Scientist: The binder covers a surface of strands and loops on an RHS repeat-associated core domain-containing protein from Akkermansia. The target sequence is: MKTSTGIWTVTYNAENRPVKFESEDGGTTVECAYDSMGRRFEKKVTVGGTTGFHARYLYRDYLQVAECDLTGETPALVCSYLWDPSEPEATRVLAMTRWEANGTQVKEHLYCMHDAMKNVTSLFGEARGRRALYEYRPYGGLVTSEGNMAQENKFRFSSEYMDDELGLIYYNYRHLNPHDGRWISRDPIMEQGGWNLFAFVKIMV

The starting nanobody, our first baseline, is: QVQLQESGGGLVQPGGSLRLSCAASGSNFIVLTIGWYRQPPGKQREWVATINFLGRTDYADSVKGRFAISRDNAKNTVYLQMNDLKPEDTAVYYCNARRYYKESWGQGTQVTVSS

Structure prediction before any mutation:
Amino acid sequence: MKTSTGIWTVTYNAENRPVKFESEDGGTTVECAYDSMGRRFEKKVTVGGTTGFHARYLYRDYLQVAECDLTGETPALVCSYLWDPSEPEATRVLAMTRWEANGTQVKEHLYCMHDAMKNVTSLFGEARGRRALYEYRPYGGLVTSEGNMAQENKFRFSSEYMDDELGLIYYNYRHLNPHDGRWISRDPIMEQGGWNLFAFVKIMV
Amino acid sequence: QVQLQESGGGLVQPGGSLRLSCAASGSNFIVLTIGWYRQPPGKQREWVATINFLGRTDYADSVKGRFAISRDNAKNTVYLQMNDLKPEDTAVYYCNARRYYKESWGQGTQVTVSS
């Protein structure tokens, strides 16, 4: 599988969800775990045998509300998200809160600007100007990514999570490959008579 | 705890070049994202460039095409090659390391561009 970041060997679980991505050179591995609702609750990135990223995700329904760092002895809250409450589905991320290492003190709030398609176009800090700027190709590939928070913020195209390591966008059930505009797996709902067919239809709109 | 040591600063004429180095110790370098920031005289610190642990680079508009960030994982070092230097590039240059949301700063190195 080819993406904007390289060529990947993908291993799927019995439910046709990708659980392991291995880079062509064998230097990078991305592992994903899914809960009983099919939500990705864990991601681990290993480079040269060293864990560079290990996160657990907390959800309210299908909205990611928190991210915890698992690289230490205990999980530590590092990031949380405020979503637009006026839309029950296919909503947009309004703010990102960064937390201090103790997980109990706010480090800063970053506020999201959007276009009409709910793509995050920029981030602003409380006392500072623009902290990130994003411009997109039609299928979510980045044309522009600028600012000191541009890489750390993961919610970008359509207010969905960008897996920068893979060059893929995570949409609840599937990863979208912006490099070729294709899903990397068949829609599990379409194959099995559909749990969240409404969310799939919204992704296509 | 990551410790960062900048070097390679100095005095250079306009149009000249410098190469800054950021040596890291006390942590696994290969998983760090390294950034360069600068603080011009009397101004706030501003972002210059970043290289993540996968080798992706990003640059501020003011330095695109003139500055190049690179990393050598075998030497635990990140470099900032600065070409076509201008008087407005005069600043203290700081190295920053991130692992996920945790960050560390170096002490800085002075770059002065004047005739």

Colleague: Numbering is sequential along each chain, without an antibody scheme. Every structure and outcome here is computed, and none is measured.

Scientist: What does changing the binder's Val31 to Ala in CDR1 do?

Colleague: Val31 rests against target Thr50 and Gly52. The variant is predicted to bind about as well, so the baseline stays. Alanine only grazes target Thr51 and Gly52, suggesting that valine's packing adds little in this setting.

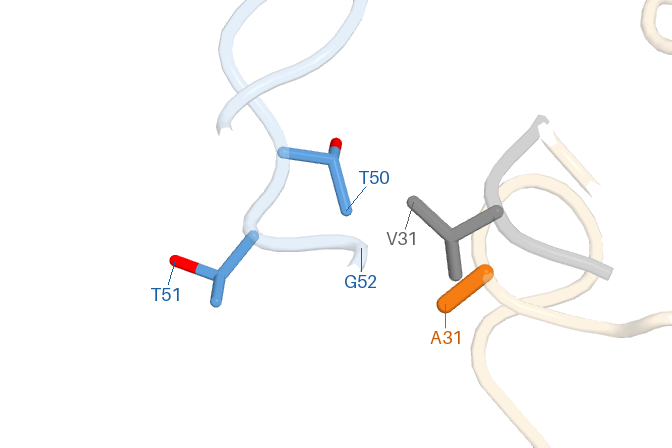
Val31 to Ala near target Thr50, Thr51 and Gly52, with the old side chain gray, the new one orange and target residues blue. The close-ups each come from a single predicted structure, whose polar contacts are dashed; the discussion ignores those that don't recur across predictions.

Scientist: And Asp58 to Lys, in CDR2?

Colleague: Asp58 hydrogen-bonds to target Gln151. Lysine is predicted to diminish binding and is dropped. No reliable pose emerges, though a long, positive side chain may fit poorly here.

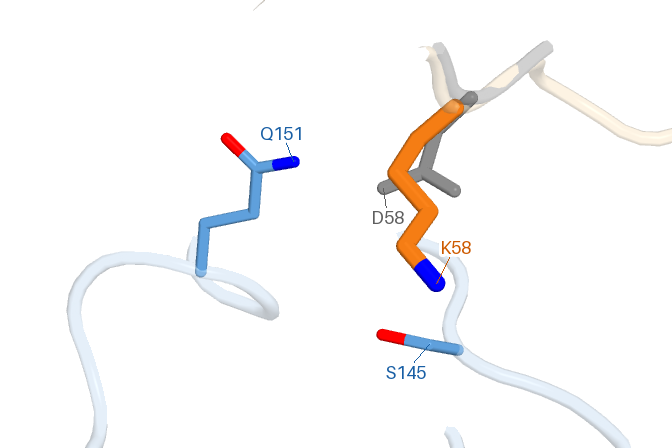
Asp58 to Lys near target Ser145 and Gln151.

Scientist: What about Tyr101 to Leu, in CDR3?

Colleague: The tyrosine lies against target Val78, Cys79, Met96 and Glu152. Predicted binding holds steady, as does the baseline. Leucine retains only Val78, so the ring seems dispensable.

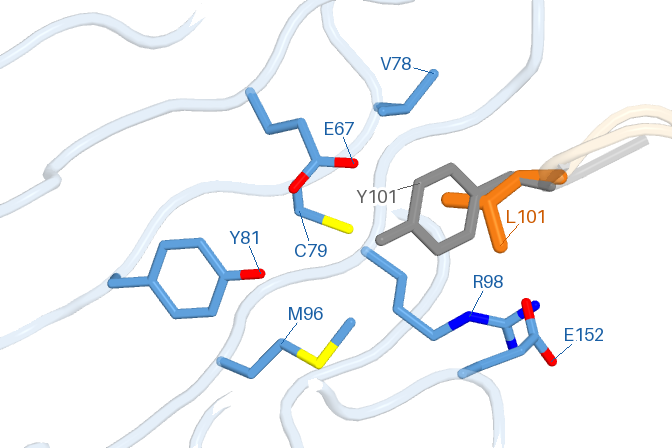
Tyr101 to Leu near target Val78, Cys79, Met96 and Glu152.

Scientist: Suppose CDR3's Arg98 changes to Asp.

Colleague: It forms a salt bridge with target Glu152 and hydrogen-bonds to target Asn148's backbone, but sits near the target's own Arg98. The reversal makes no predicted difference and isn't kept. Aspartate pairs with that arginine while approaching Glu152, so either charge probably meets both attraction and repulsion.

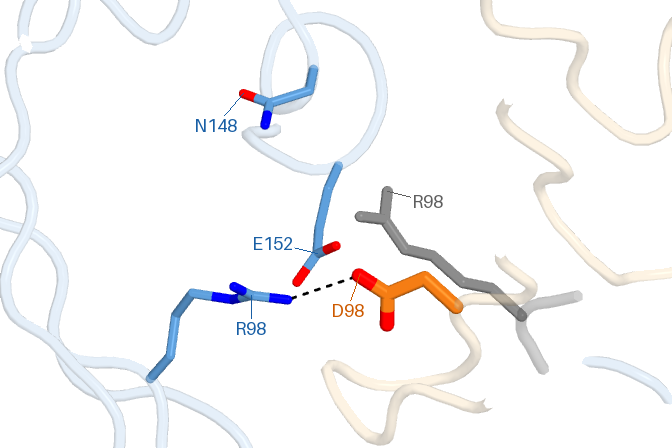
Binder Arg98 to Asp near target Arg98, Asn148 and Glu152.

Scientist: How does Asn52 to Glu fare in CDR2?

Colleague: Asn52 just brushes target Gln151. The variant is predicted to bind much like the baseline, which stands. Glutamate hydrogen-bonds to Gln151 while binder Asp58 stops doing so, perhaps an even trade.

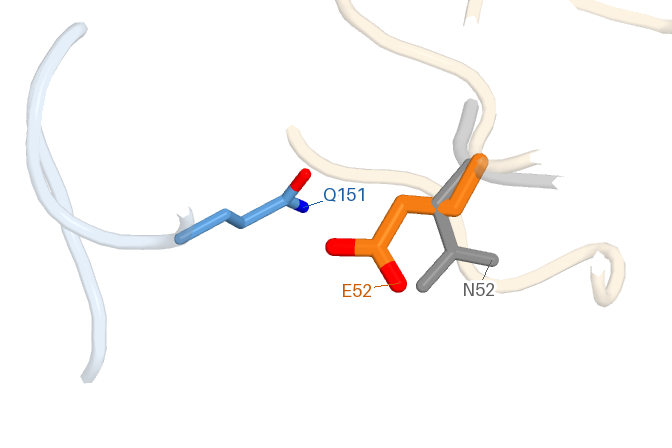
Asn52 to Glu near target Gln151.

Scientist: What about Phe53 to Lys, Leu54 to Gly and Glu103 to Asn together?

Colleague: In CDR2, Phe53 sits on target Val45 and Val47, and Leu54 on target Glu165. CDR3's Glu103 pairs with target Lys107. This variant is predicted to bind far worse and is discarded. Its pose is uncertain. Losing nonpolar packing and a salt bridge could explain that, but no single change can be blamed.

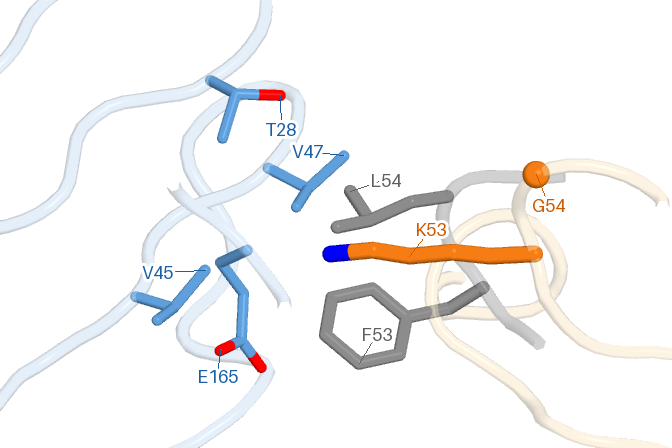
Phe53 to Lys and Leu54 to Gly near target Val45, Val47 and Glu165.

Scientist: And Asp58 to His?

Colleague: That replaces the aspartate bonded to target Gln151. Predicted binding is level, so aspartate stays. Histidine keeps the hydrogen bond and leans on Gln151. Negative charge appears unnecessary, and histidine, shorter and mostly neutral, may fit more easily than lysine.

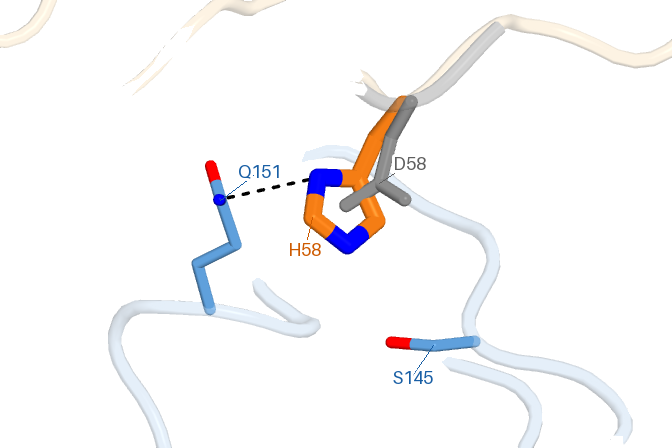
Asp58 to His near target Ser145 and Gln151.

Scientist: What does Phe53 to Asn do alone?

Colleague: It removes the ring from target Val45 and Val47. The variant is predicted to bind worse and is set aside. There is no dependable pose, but a small polar amide is probably a poor partner for two valines.

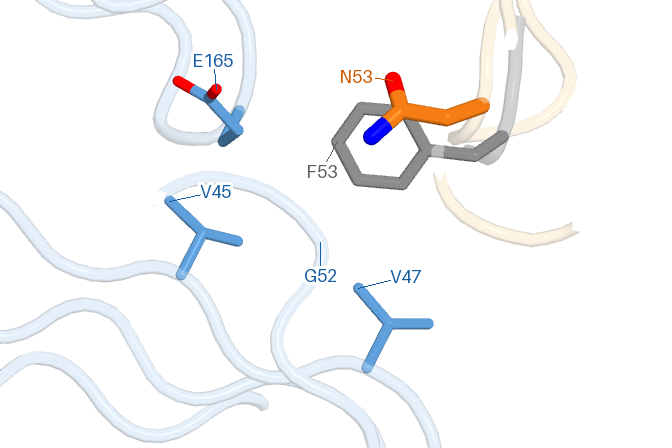
Phe53 to Asn near target Val45, Val47 and Gly52.

Scientist: How about Arg56 to Trp, in CDR2?

Colleague: Arg56 hydrogen-bonds to target Ser145 and pairs with target Asp164, close to the positive target Arg156. Tryptophan leaves predicted binding similar and isn't adopted. It rests on Asp164, where packing and relief from repulsion may offset the lost bonds.

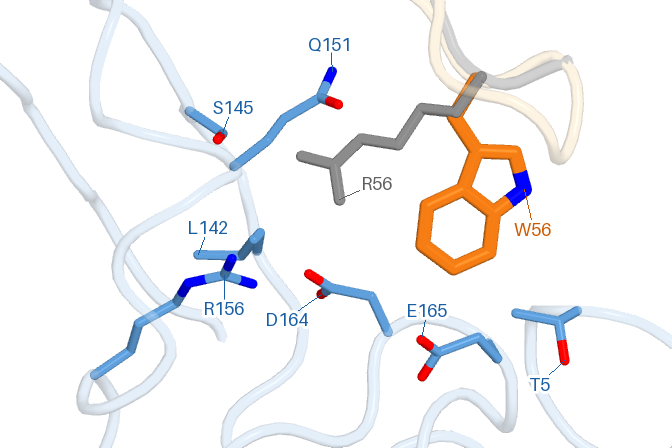
Arg56 to Trp near target Ser145, Arg156 and Asp164.

Scientist: And the binder's Arg98 to Thr?

Colleague: This arginine bonds to target Asn148 and Glu152, beside target Arg98. No real shift in binding is predicted, and the baseline remains. Threonine scarcely reaches Glu152, supporting the idea that charge brings little net benefit here.

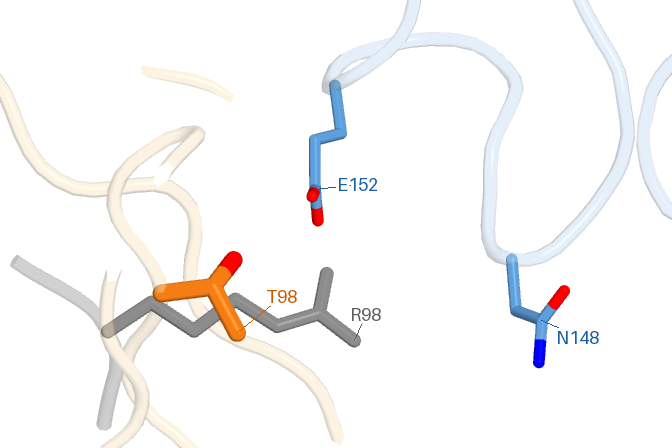
Binder Arg98 to Thr near target Asn148 and Glu152.

Scientist: What happens with Ile30 to Arg, in CDR1?

Colleague: Ile30 touches target Thr50. The variant is predicted to bind comparably, so isoleucine stays. Arginine only skims target Val47, suggesting that the old contact contributes little.

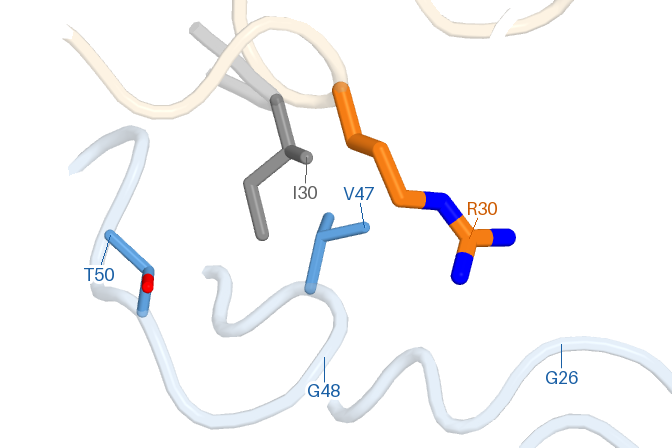
Ile30 to Arg near target Val47, Gly48 and Thr50.

Scientist: And nearby, Asn28 to Ile?

Colleague: Asn28 also lies against target Thr50. Isoleucine is predicted to boost binding, and this becomes the baseline. It still meets Thr50, possibly suiting threonine's methyl group better. Binder Ile30 shifts from Thr50 to target Val47, which binder Val31 now reaches too, so some benefit may come through its neighbors.

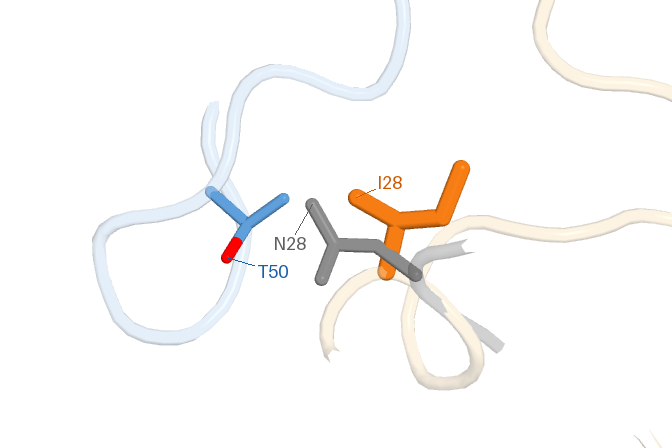
Asn28 to Ile near target Thr50.

Scientist: What does Val31 to Ala do on this baseline?

Colleague: Val31 now touches target Val47, Thr50 and Gly52. Here alanine is predicted to diminish binding, so valine stays. Only the Thr50 contact survives. Valine probably matters more once it reaches Val47, which would explain why the same change was neutral earlier.

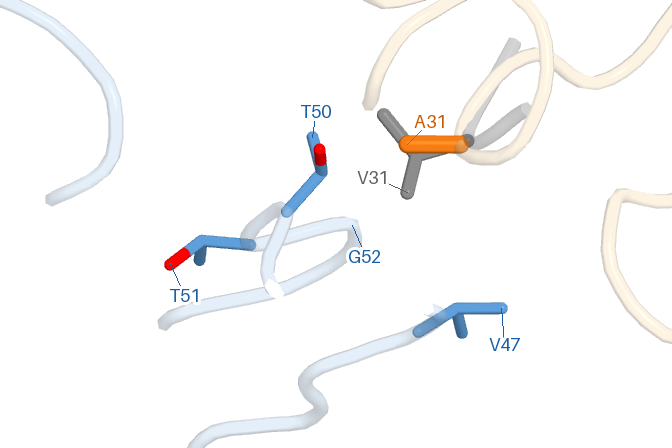
Val31 to Ala near target Val47, Thr50 and Gly52.

Scientist: What about combining Phe53 to Met, Tyr100 to Gly and Tyr101 to Met?

Colleague: Binder Phe53 covers target Val45 and Val47. CDR3's Tyr100 contacts target Phe53, His54, Ala55 and Asp69 and hydrogen-bonds to target Glu67, while Tyr101 meets target Val78 and Glu152. The variant is predicted to bind far better and becomes the baseline.

Met53 keeps both valines and adds target Gly52. Gly100 hardly touches the target, but Met101 nestles against target Asp69, Ala76, Val78 and Ala101, with a backbone hydrogen bond to Asp69. Glycine may give the loop room to settle there, though the three changes can't be credited separately.

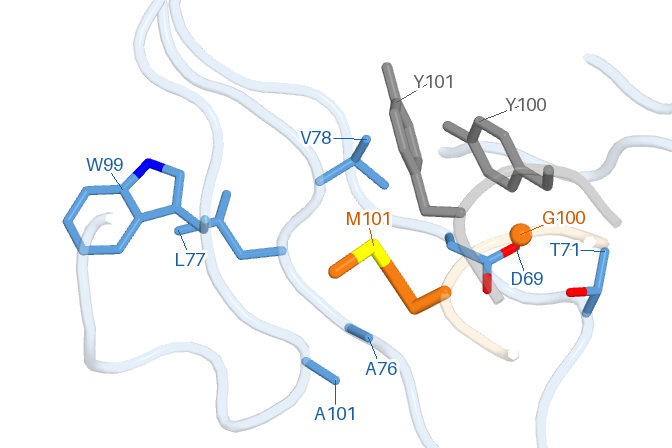
Tyr100 to Gly and Tyr101 to Met near target Asp69, Ala76, Val78 and Ala101.

Scientist: And Ile30 to Lys?

Colleague: Ile30 currently rests on target Val47. With lysine, the design is predicted to bind better, and the change is kept. Lys30 lies against target Gly48 and hydrogen-bonds to its backbone, although binder Met53 loses Val47. That bond may explain the gain. Arginine, on an earlier baseline, made no such bond, so positive charge alone seems insufficient.

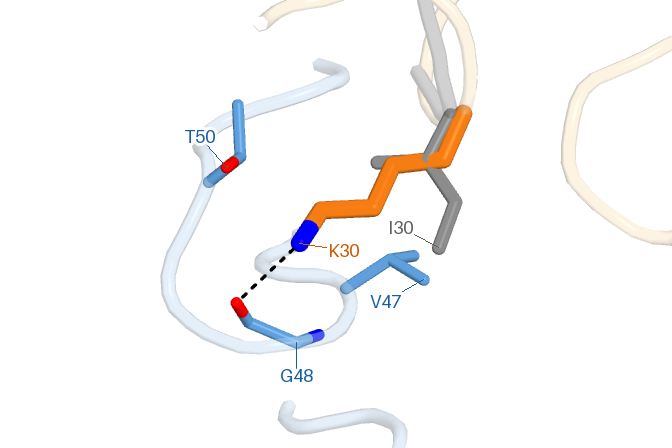
Ile30 to Lys near target Val47, Gly48 and Thr50.

Scientist: Which design comes out best overall?

Colleague: That last variant, carrying Ile28, Lys30, Met53, Gly100 and Met101. It is predicted to bind far better than the start, with a confidently modelled interface. Its sequence is: QVQLQESGGGLVQPGGSLRLSCAASGSIFKVLTIGWYRQPPGKQREWVATINMLGRTDYADSVKGRFAISRDNAKNTVYLQMNDLKPEDTAVYYCNARRGMKESWGQGTQVTVSS

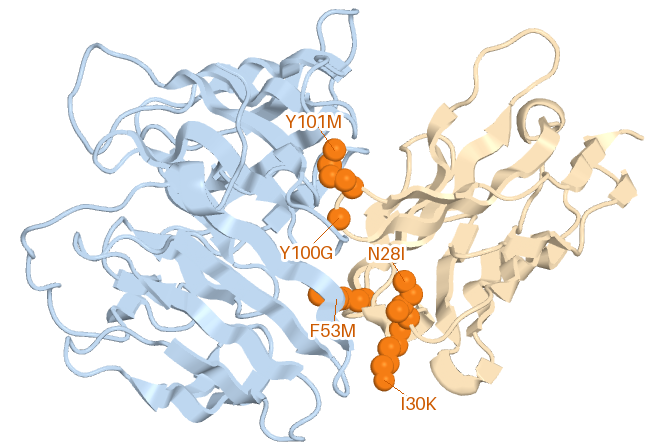
The final complex, with the target pale blue, the binder pale orange and side chains that differ from the start as orange spheres.

Scientist: So what does this target want from a binder?

Colleague: The predictions favor nonpolar coverage of the target's stretch from Val45 to Gly52, using isoleucine at binder position 28, valine at 31 and a sizeable hydrophobic residue at 53, plus lysine at 30 to reach target Gly48's backbone. They also favor Gly100 and Met101, as a package with Met53, placing CDR3 against target Asp69, Ala76 and Val78.

Binder positions 52, 56 and 58 supply hydrogen bonds around target Ser145 and Gln151 but tolerate some substitution, as does 98. Framework Trp47 on target Gly147 and Asn148, and Lys64 paired with target Glu146, persist but are untested. The predictions argue against lysine at binder position 58, a small polar residue at 53, the combination of Lys53, Gly54 and Asn103, and trimming Val31 once it reaches target Val47.